# Side-chain swaps in a minibinder against a Bacillus DUF1433 protein

The target was a DUF1433 domain-containing protein from Bacillus. Its site comprised a largely hydrophobic N-terminal helix and a neighbouring sheet, with a nonpolar face, a charged rim and an exposed edge strand.

Target sequence: MRKRYLFLIIVIILIFFGGYKYREHKNEQKEQVIKDKAEKVAIQYFKEQENLDITVTKFKFTPSDLGSIFVSGHVTTEPTRRILAVVNYKDNYKVESTGLDEEKK

Starting binder, 89 residues: SHEEQEALDLLAKAVEAAMKDPGFSFKTEKPVDMPAVLKKLLEIVERLKNGEDPDTIKKPEGLTEVELLGLIEFLVDYYAVKKAAAANQ

Predicted starting complex, target first:
């Protein structure tokens, strides 16, 4: 396992619990284009594959050589039913993996 | 470092919580045995806490690097929501 994955794991956790912010102001316009397209693809994926309407709440980039963005949110009618889509914006916005909490009764 | 140990402790707790939650689900391109992956991830966390070099530790079988990071993101998010809910009681 590459040493940078330990760094990425730590950064993921610090952002959630510690308020750590990674600042990237230089490419905000490019990032917004990627976020918009990734959001559209994630919404389409969950509608087509799971028949679910989702609300996207967060984006997180992986290092640029990995070429993926995490799209996070929840099922629109079930706010506690979390979703995640891992979208490869360097490979035609392919959805590489997904998280989806089980439906509550 | 102290921050690394705290981060690894939190990940371990997130994995343990997910292992106990039958509703936890994460879909990968190639199907995986998620209970086995979570158990392996917990073992990896323990080895990292013990100071083992990450370059000598194999990632869980059946996941790409990006899928592993996505799983960790989803686990940490699960635990963060659970912890925030407990703090509001």
């Amino acid at each position: 396992m590459r040493k940078r994955y330990l760094f990425l794991i730590i950064v993921i956790i610090l952002i959630f619990f510690g308020g750590y912010k990674y600042r990237e102001h230089k490419n905000e316009q490019k990032e917004q284009v990627i976020k918009d397209k990734a959001e559209k693809v994630a919404i389409q994926y969950f509608k087509e594959q799971e028949n679910l309407d989702i609300t996207v709440t967060k984006f997180k980039f992986t290092p640029s050589d990995l070429g993926s963005i995490f799209v996070s949110g929840h099922v629109t009618t079930e706010p506690t039913r979390r979703i995640l889509a891992v979208v490869n914006y360097k490979d035609n916005y392919k959805v590489e993996s997904t998280g989806l909490d089980e439906e509550k009764k | 470092s102290h921050e690394e140990q705290e981060a690894l402790d939190l990940l371990a707790k997130a994995v343990e919580a997910a292992m106990k939650d039958p509703g936890f689900s994460f879909k990968t391109e190639k199907p995986v045995d998620m209970p086995a992956v979570l158990k392996k991830l917990l073992e990896i966390v323990e080895r990292l806490k013990n100071g083992e070099d990450p370059d000598t530790i194999k990632k869980p079988e059946g996941l790409t690097e990006v899928e592993l990071l996505g799983l960790i993101e989803f686990l940490v998010d699960y635990y963060a929501v659970k912890k925030a809910a407990a703090a509001n009681q």

All structures and binding effects described here were computed, not measured.

In the starting model, the binder's third helix lay against the target's helix and sheet, its first helix also met the target helix, and its short strand paired with the sheet's edge. Each mutant was made from the best design so far, the incumbent, and compared with it. Residues are the binder's unless assigned to the target.

## K27R, I57Q and A80I

The sequence containing K27R, I57Q and A80I was predicted to bind far more loosely. Strand residue K27 and loop residue I57 had made backbone hydrogen bonds to target T98 and M1, respectively, while A80 in the third helix sat against target F16 and F17. Isoleucine may have crowded those rings, but the mutant gave no reliable pose to inspect.

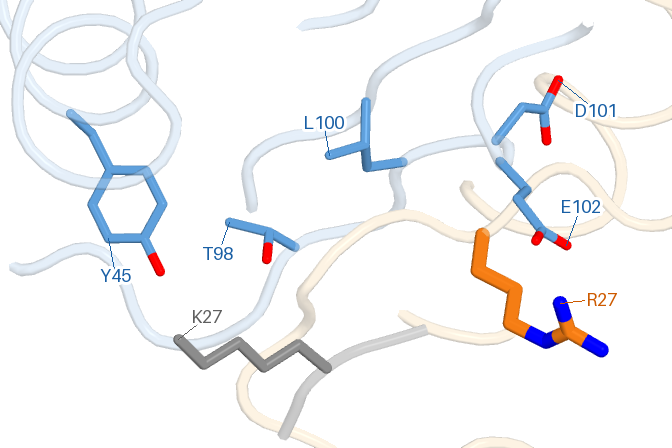
K27R laid onto the starting pose near target Y45, T98 and L100, with the old side chain gray, the new one orange and target residues blue. Here and below, any dashes link polar atoms that lie close in one sampled model; the discussion ignores those that don't recur across predictions.

## E6Q and V66T

The E6Q and V66T variant was a keeper, with better predicted binding. Position 6, in the first helix, had no lasting target contact before or after. In the third helix, threonine preserved valine's packing on target L66, reached target S68 and hydrogen-bonded to target E96. Adding a hydroxyl with little change in shape plausibly explained the gain, though neither swap was tested alone. Both were carried forward.

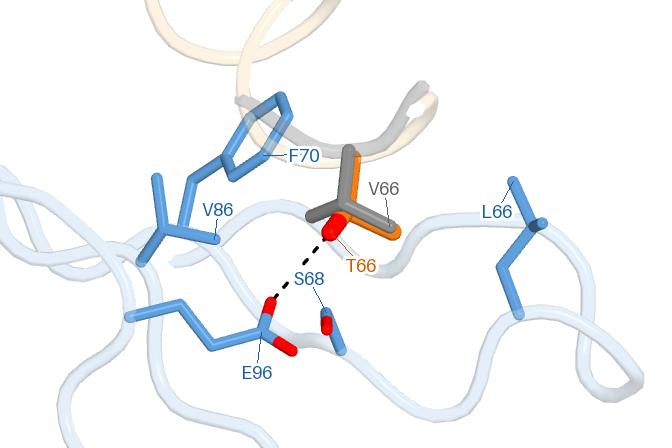
V66T beside target L66, S68 and E96.

## G23N and V81E

As far as predicted binding went, G23N with V81E was severely detrimental. Loop residue G23 had made a backbone hydrogen bond to target E102, and V81 in the third helix had only grazed target R82. Glutamate near arginine might look attractive, but the binder could no longer be placed with confidence, and the old contacts did not explain why.

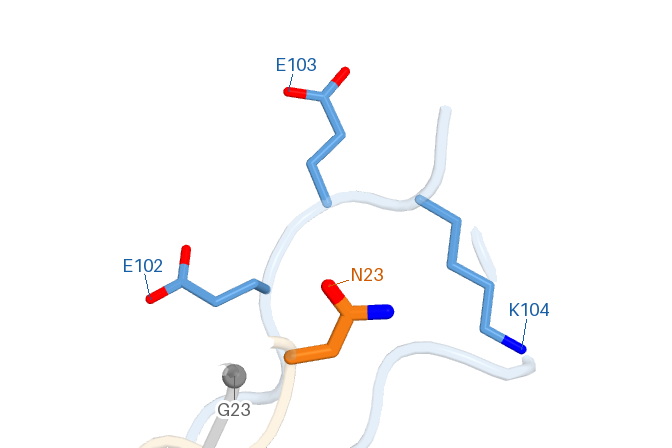
G23N near target E102, E103 and K104.

## S25P and V81A

With S25P and V81A, the modelled association deteriorated sharply. The backbone of S25 had paired with target L100 along the sheet's edge. Proline lacks an amide hydrogen and fits strands poorly, so it may have broken that pairing. Alanine also shortened the side chain near target R82, and no dependable complex emerged to separate the effects.

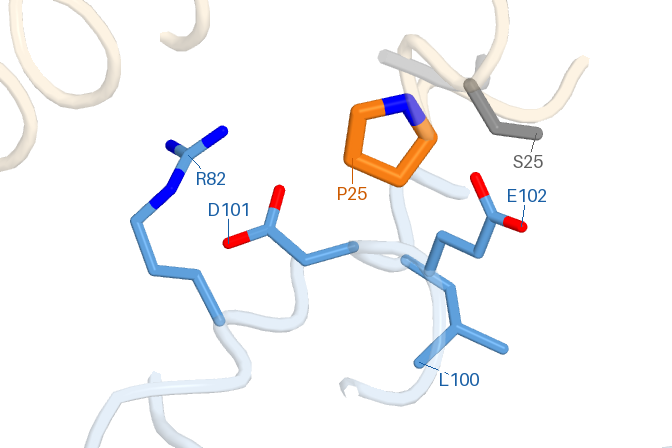
S25P laid onto the incumbent's pose near target L100, D101 and E102.

## A7S, E73D and A80K

According to the prediction, A7S, E73D and A80K made the binder about as good at holding the target as before. The pose shifted: position 7 moved from target I10 and I13 to target L14, and L10 and L11 lost their packing. In the third helix, the shorter D73 kept the salt bridge to target K60 but lost that to target K58. K80 exchanged packing on target F17 for a hydrogen bond to the backbone of target G18. Gains perhaps offset losses, and the incumbent stayed.

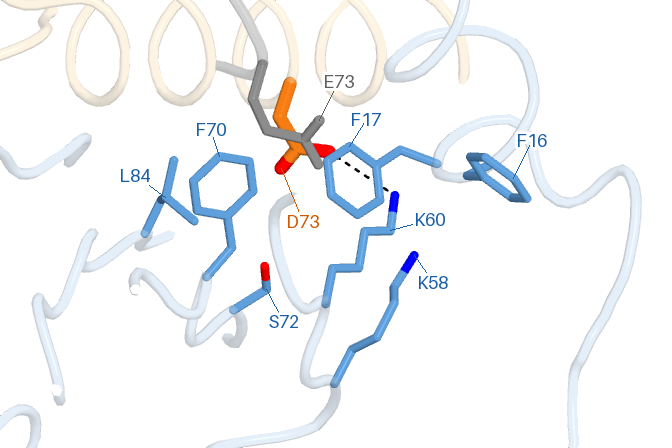
E73D among target F16, F17, K58, K60 and F70.

## E4H and L69V

The sequence containing E4H and L69V bound far more loosely in the prediction, with no trustworthy pose. E4 in the first helix had rested on target I10, and L69 in the third on target L8. Valine is shorter than leucine and less comfortable in a helix, a possible cause, although histidine could have contributed.

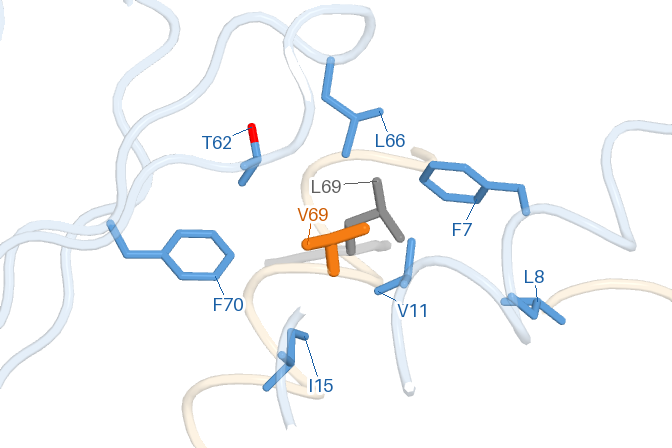
L69V near target L8, L66 and F70.

## A7G, E65D and Y78K

The A7G, E65D and Y78K variant was dropped, its computed binding far worse. The binder shifted, G7 lost hold of target I10 and I13, and D65 in the third helix gave up glutamate's hydrogen bond and packing with target Y5. Salt bridges formed from K78 to target D101 and from D77 to target K58, but apparently could not repay the lost contact along the target helix.

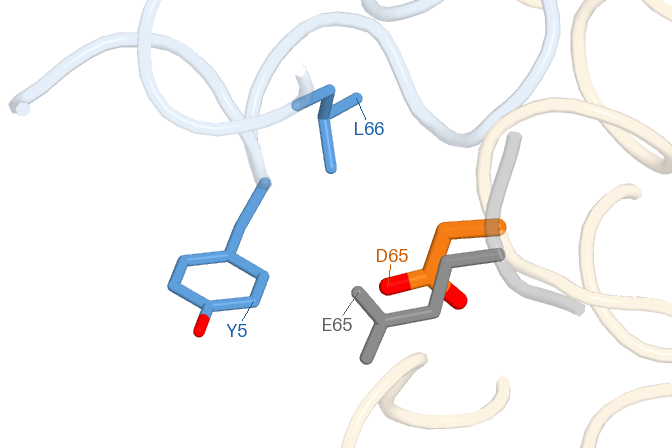
E65D beside target Y5 and L66.

## E4D, E65D and D77L

For predicted binding, the combination of E4D, E65D and D77L was strongly detrimental, leaving the pose uncertain. The aspartates shortened side chains that had reached target I10 and Y5. D77 had packed against target F16 and formed a salt bridge with target R82; leucine could conceivably replace the packing, but not the charge.

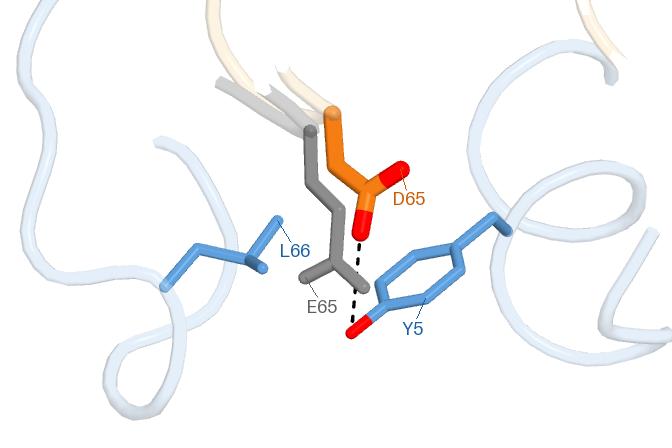
E65D with target Y5 and L66.

## F24E and E29D

With F24E and E29D, the computed association fell away badly, and no convincing pose remained. Strand residue F24 had only brushed target R82, so its ring may have mattered more to the binder's own fold. Loop residue E29 had made a salt bridge to target K94 and a backbone hydrogen bond to target E96, a geometry aspartate might not reproduce.

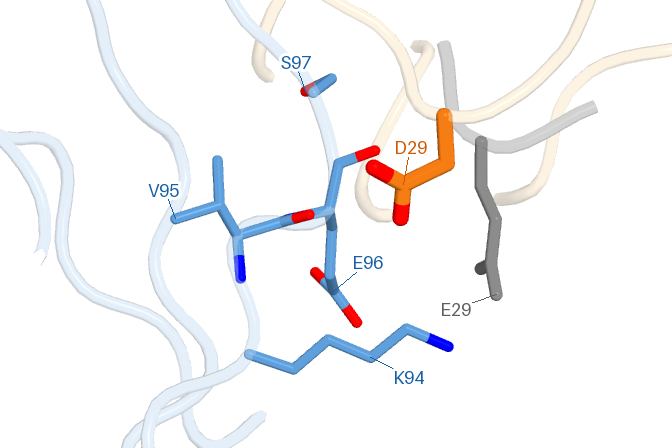
E29D laid onto the incumbent's pose near target K94 and E96.

## G70F and Y78A

According to the prediction, G70F and Y78A made the binder much worse at holding the target, with no secure placement. G70 in the third helix had skimmed target F70, L84 and V86. When even glycine touches a sheet, there is probably little room for a phenyl ring. Alanine meanwhile removed the ring that had leaned on target R82.

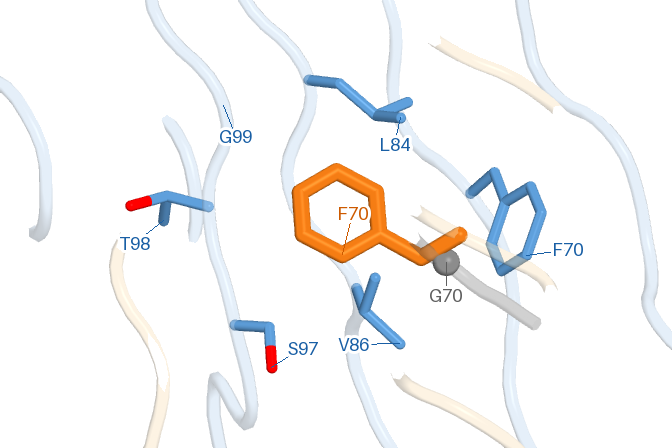
G70F near target F70, L84 and V86.

## P54S and I72L

The sequence containing P54S and I72L was expected to bind far more loosely. Loop residue P54 had lain against target K3 and L6, its backbone bonded to target M1, while I72 in the third helix met target I9 and I12. A slacker loop or altered side-chain branching could have spoiled the fit, but the pose was too uncertain to tell.

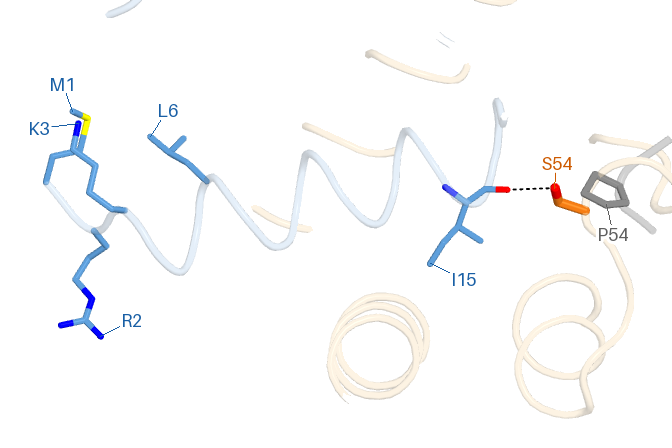
P54S near target M1, K3 and L6.

## F24Y and E65Y

The F24Y and E65Y variant brought no clear gain or loss in predicted binding, and was not kept. Y65 still packed against target Y5, without the hydrogen bond, and Y24 made only glancing contacts. In the shifted pose, S25 gained a hydrogen bond to the backbone of target L100, perhaps helping to compensate as L10 and L11 left target I13.

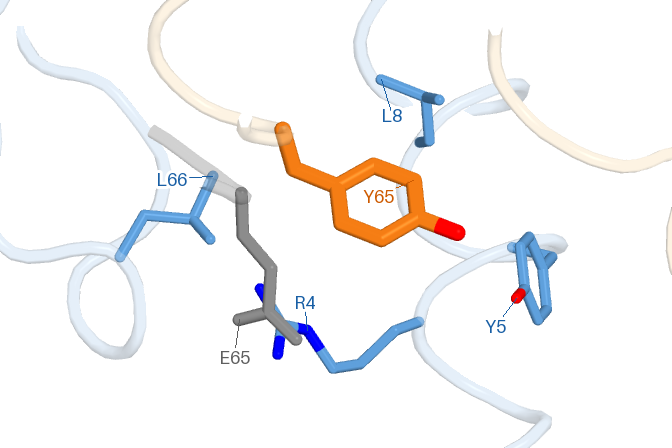
E65Y among target R4, Y5, L8 and L66.

## L10I, I57M and E73M

As far as modelled binding went, L10I, I57M and E73M together were highly detrimental, yielding no credible pose. L10 had covered target I13 and F17, and the I57 backbone had bonded to target M1. E73 had combined packing on target F16 and F70 with salt bridges to target K58 and K60. Methionine could not pair with those lysines, making it a reasonable suspect.

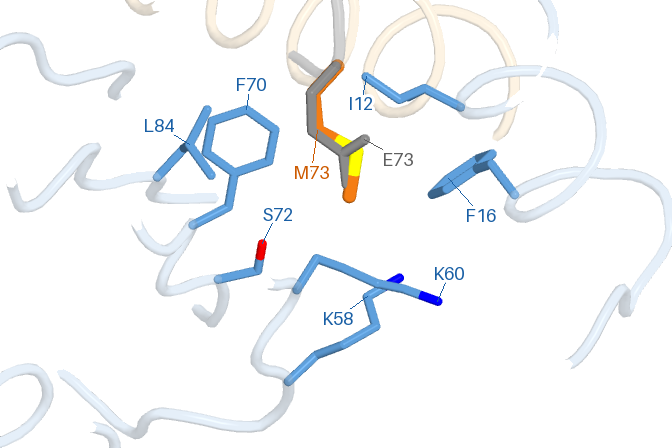
E73M among target F16, K58, K60 and F70.

## E73Y, Y78W and Y79R

With E73Y, Y78W and Y79R, all in the third helix, the predicted association deteriorated. Y73 packed against target I12, F70 and L84 and hydrogen-bonded to target K58, but the salt bridges were gone. W78 stayed on target R82, while R79 lost a faint contact with target F17. The new packing may have been a poor exchange for the charge at 73.

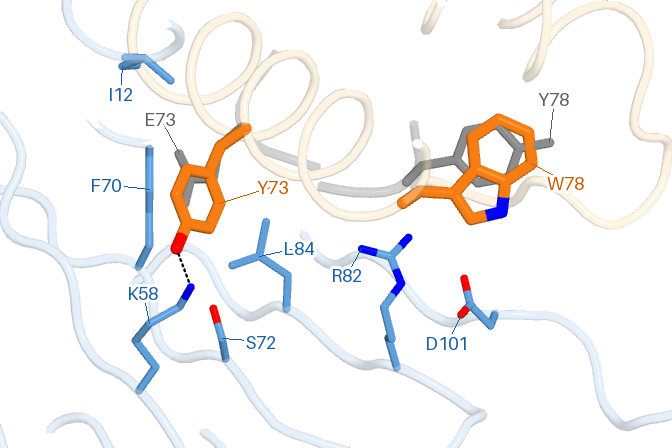
E73Y and Y78W near target K58, F70, R82 and L84.

## G23N and R47A

According to the prediction, G23N and R47A made the binder worse at holding the target. N23 kept the backbone hydrogen bond to target E102 and added packing there, while position 47 in the second helix had no persistent contact either way. The contacts did not explain the decline.

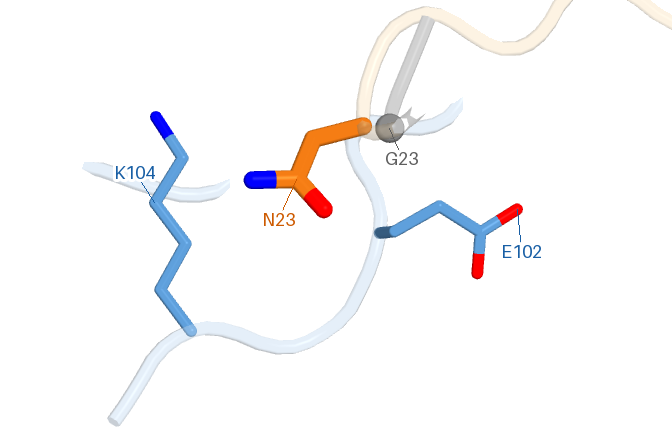
G23N beside target E102 and K104.

## S25R and V76I

The sequence containing S25R and V76I was predicted to bind far more tightly, and became the incumbent. R25 preserved the strand pairing with target L100 and added salt bridges to target E50 and E102. I76 in the third helix held target I13 and F16 but left target F17. Elsewhere, Y78 gained packing on target D101 and V81 on target T80, while the backbone bonds to target M1 disappeared. Arginine's reach into an acidic patch was the likeliest explanation, though its share was not isolated.

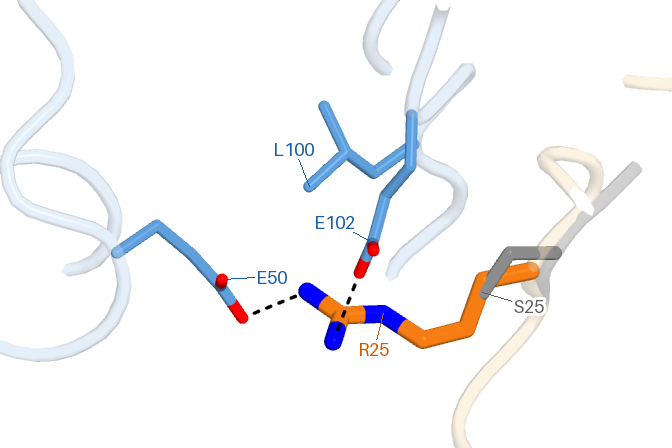
S25R with target E50, L100 and E102.

## T66L, L69Y and V81E

The T66L, L69Y and V81E variant was discarded, with far worse predicted binding and no reliable pose. T66 had sat lightly against the target near its S68 and E96, L69 had nestled among target L8, I12 and F70, and V81 had met target T80 and R82. Extra bulk may have pushed the third helix away. Every mutant altering V81 had fared badly, though always alongside other swaps.

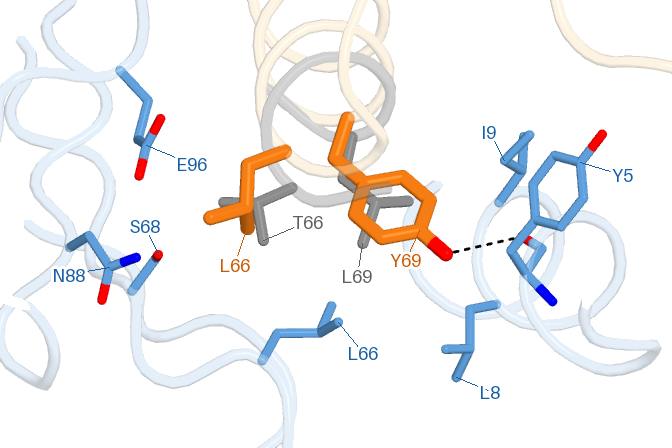
L69Y and T66L near target Y5, L8, S68 and E96.

## F26Y, P54T and Y78R

For computed binding, the combination of F26Y, P54T and Y78R was beneficial, and all were kept. Y26 retained the ring's packing along target S97, T98 and G99 and added a hydrogen bond to target S97. T54 settled against target K3 and L6, where proline had by then only grazed the leucine. R78 packed on target R82 and formed a salt bridge with target D101, while D77 gained one with target K58. Any of these could have contributed.

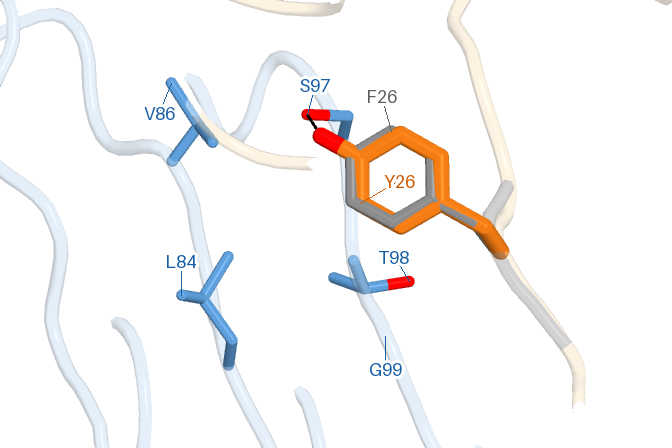
F26Y beside target S97, T98 and G99.

## The design with E6Q, S25R, F26Y, P54T, V66T, V76I and Y78R

That mutant was the best overall, with a confidently modelled interface and far better predicted binding than the start.

Final binder: SHEEQQALDLLAKAVEAAMKDPGFRYKTEKPVDMPAVLKKLLEIVERLKNGEDTDTIKKPEGLTETELLGLIEFLIDRYAVKKAAAANQ

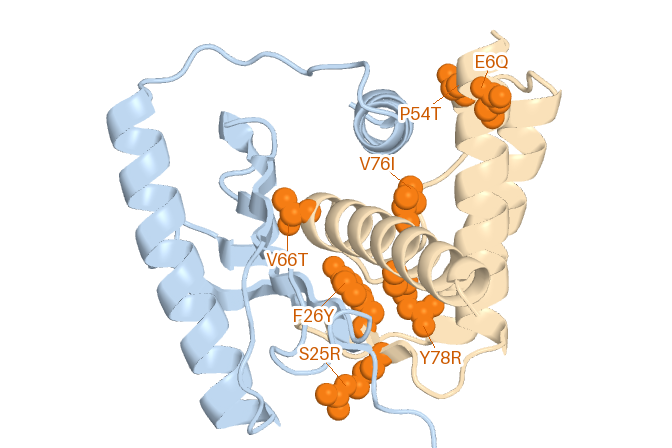
The whole final complex, with the target pale blue, the binder pale orange and side chains that differ from the start as orange spheres.

## What this target wants from a binder

The predictions favored a third helix with nonpolar side chains at the centre of the site: L69, I72 and I76 along the target helix, and F74 on the sheet, with tiny G70 probably allowing close approach. A7, L10 and L11 covered more of the target helix. At the rim, the preferred design matched charges, placing E73 and D77 toward target K58, K60 and R82, E29 toward target K94, and arginines at 25 and 78 toward target E50, D101 and E102.

The models also favored intact backbone pairing through positions 23, 25 and 27, and hydroxyl-bearing side chains at 26 and 66 near target S97 and E96. Position 65 seemed to need enough length to reach target Y5, as glutamate and tyrosine did.

They argued against proline in the strand, extra bulk at 66 or 70, resizing L69, replacing V81, and removing the negative charge at 73 or 77. Because every mutant combined swaps, each of these preferences remained an inference.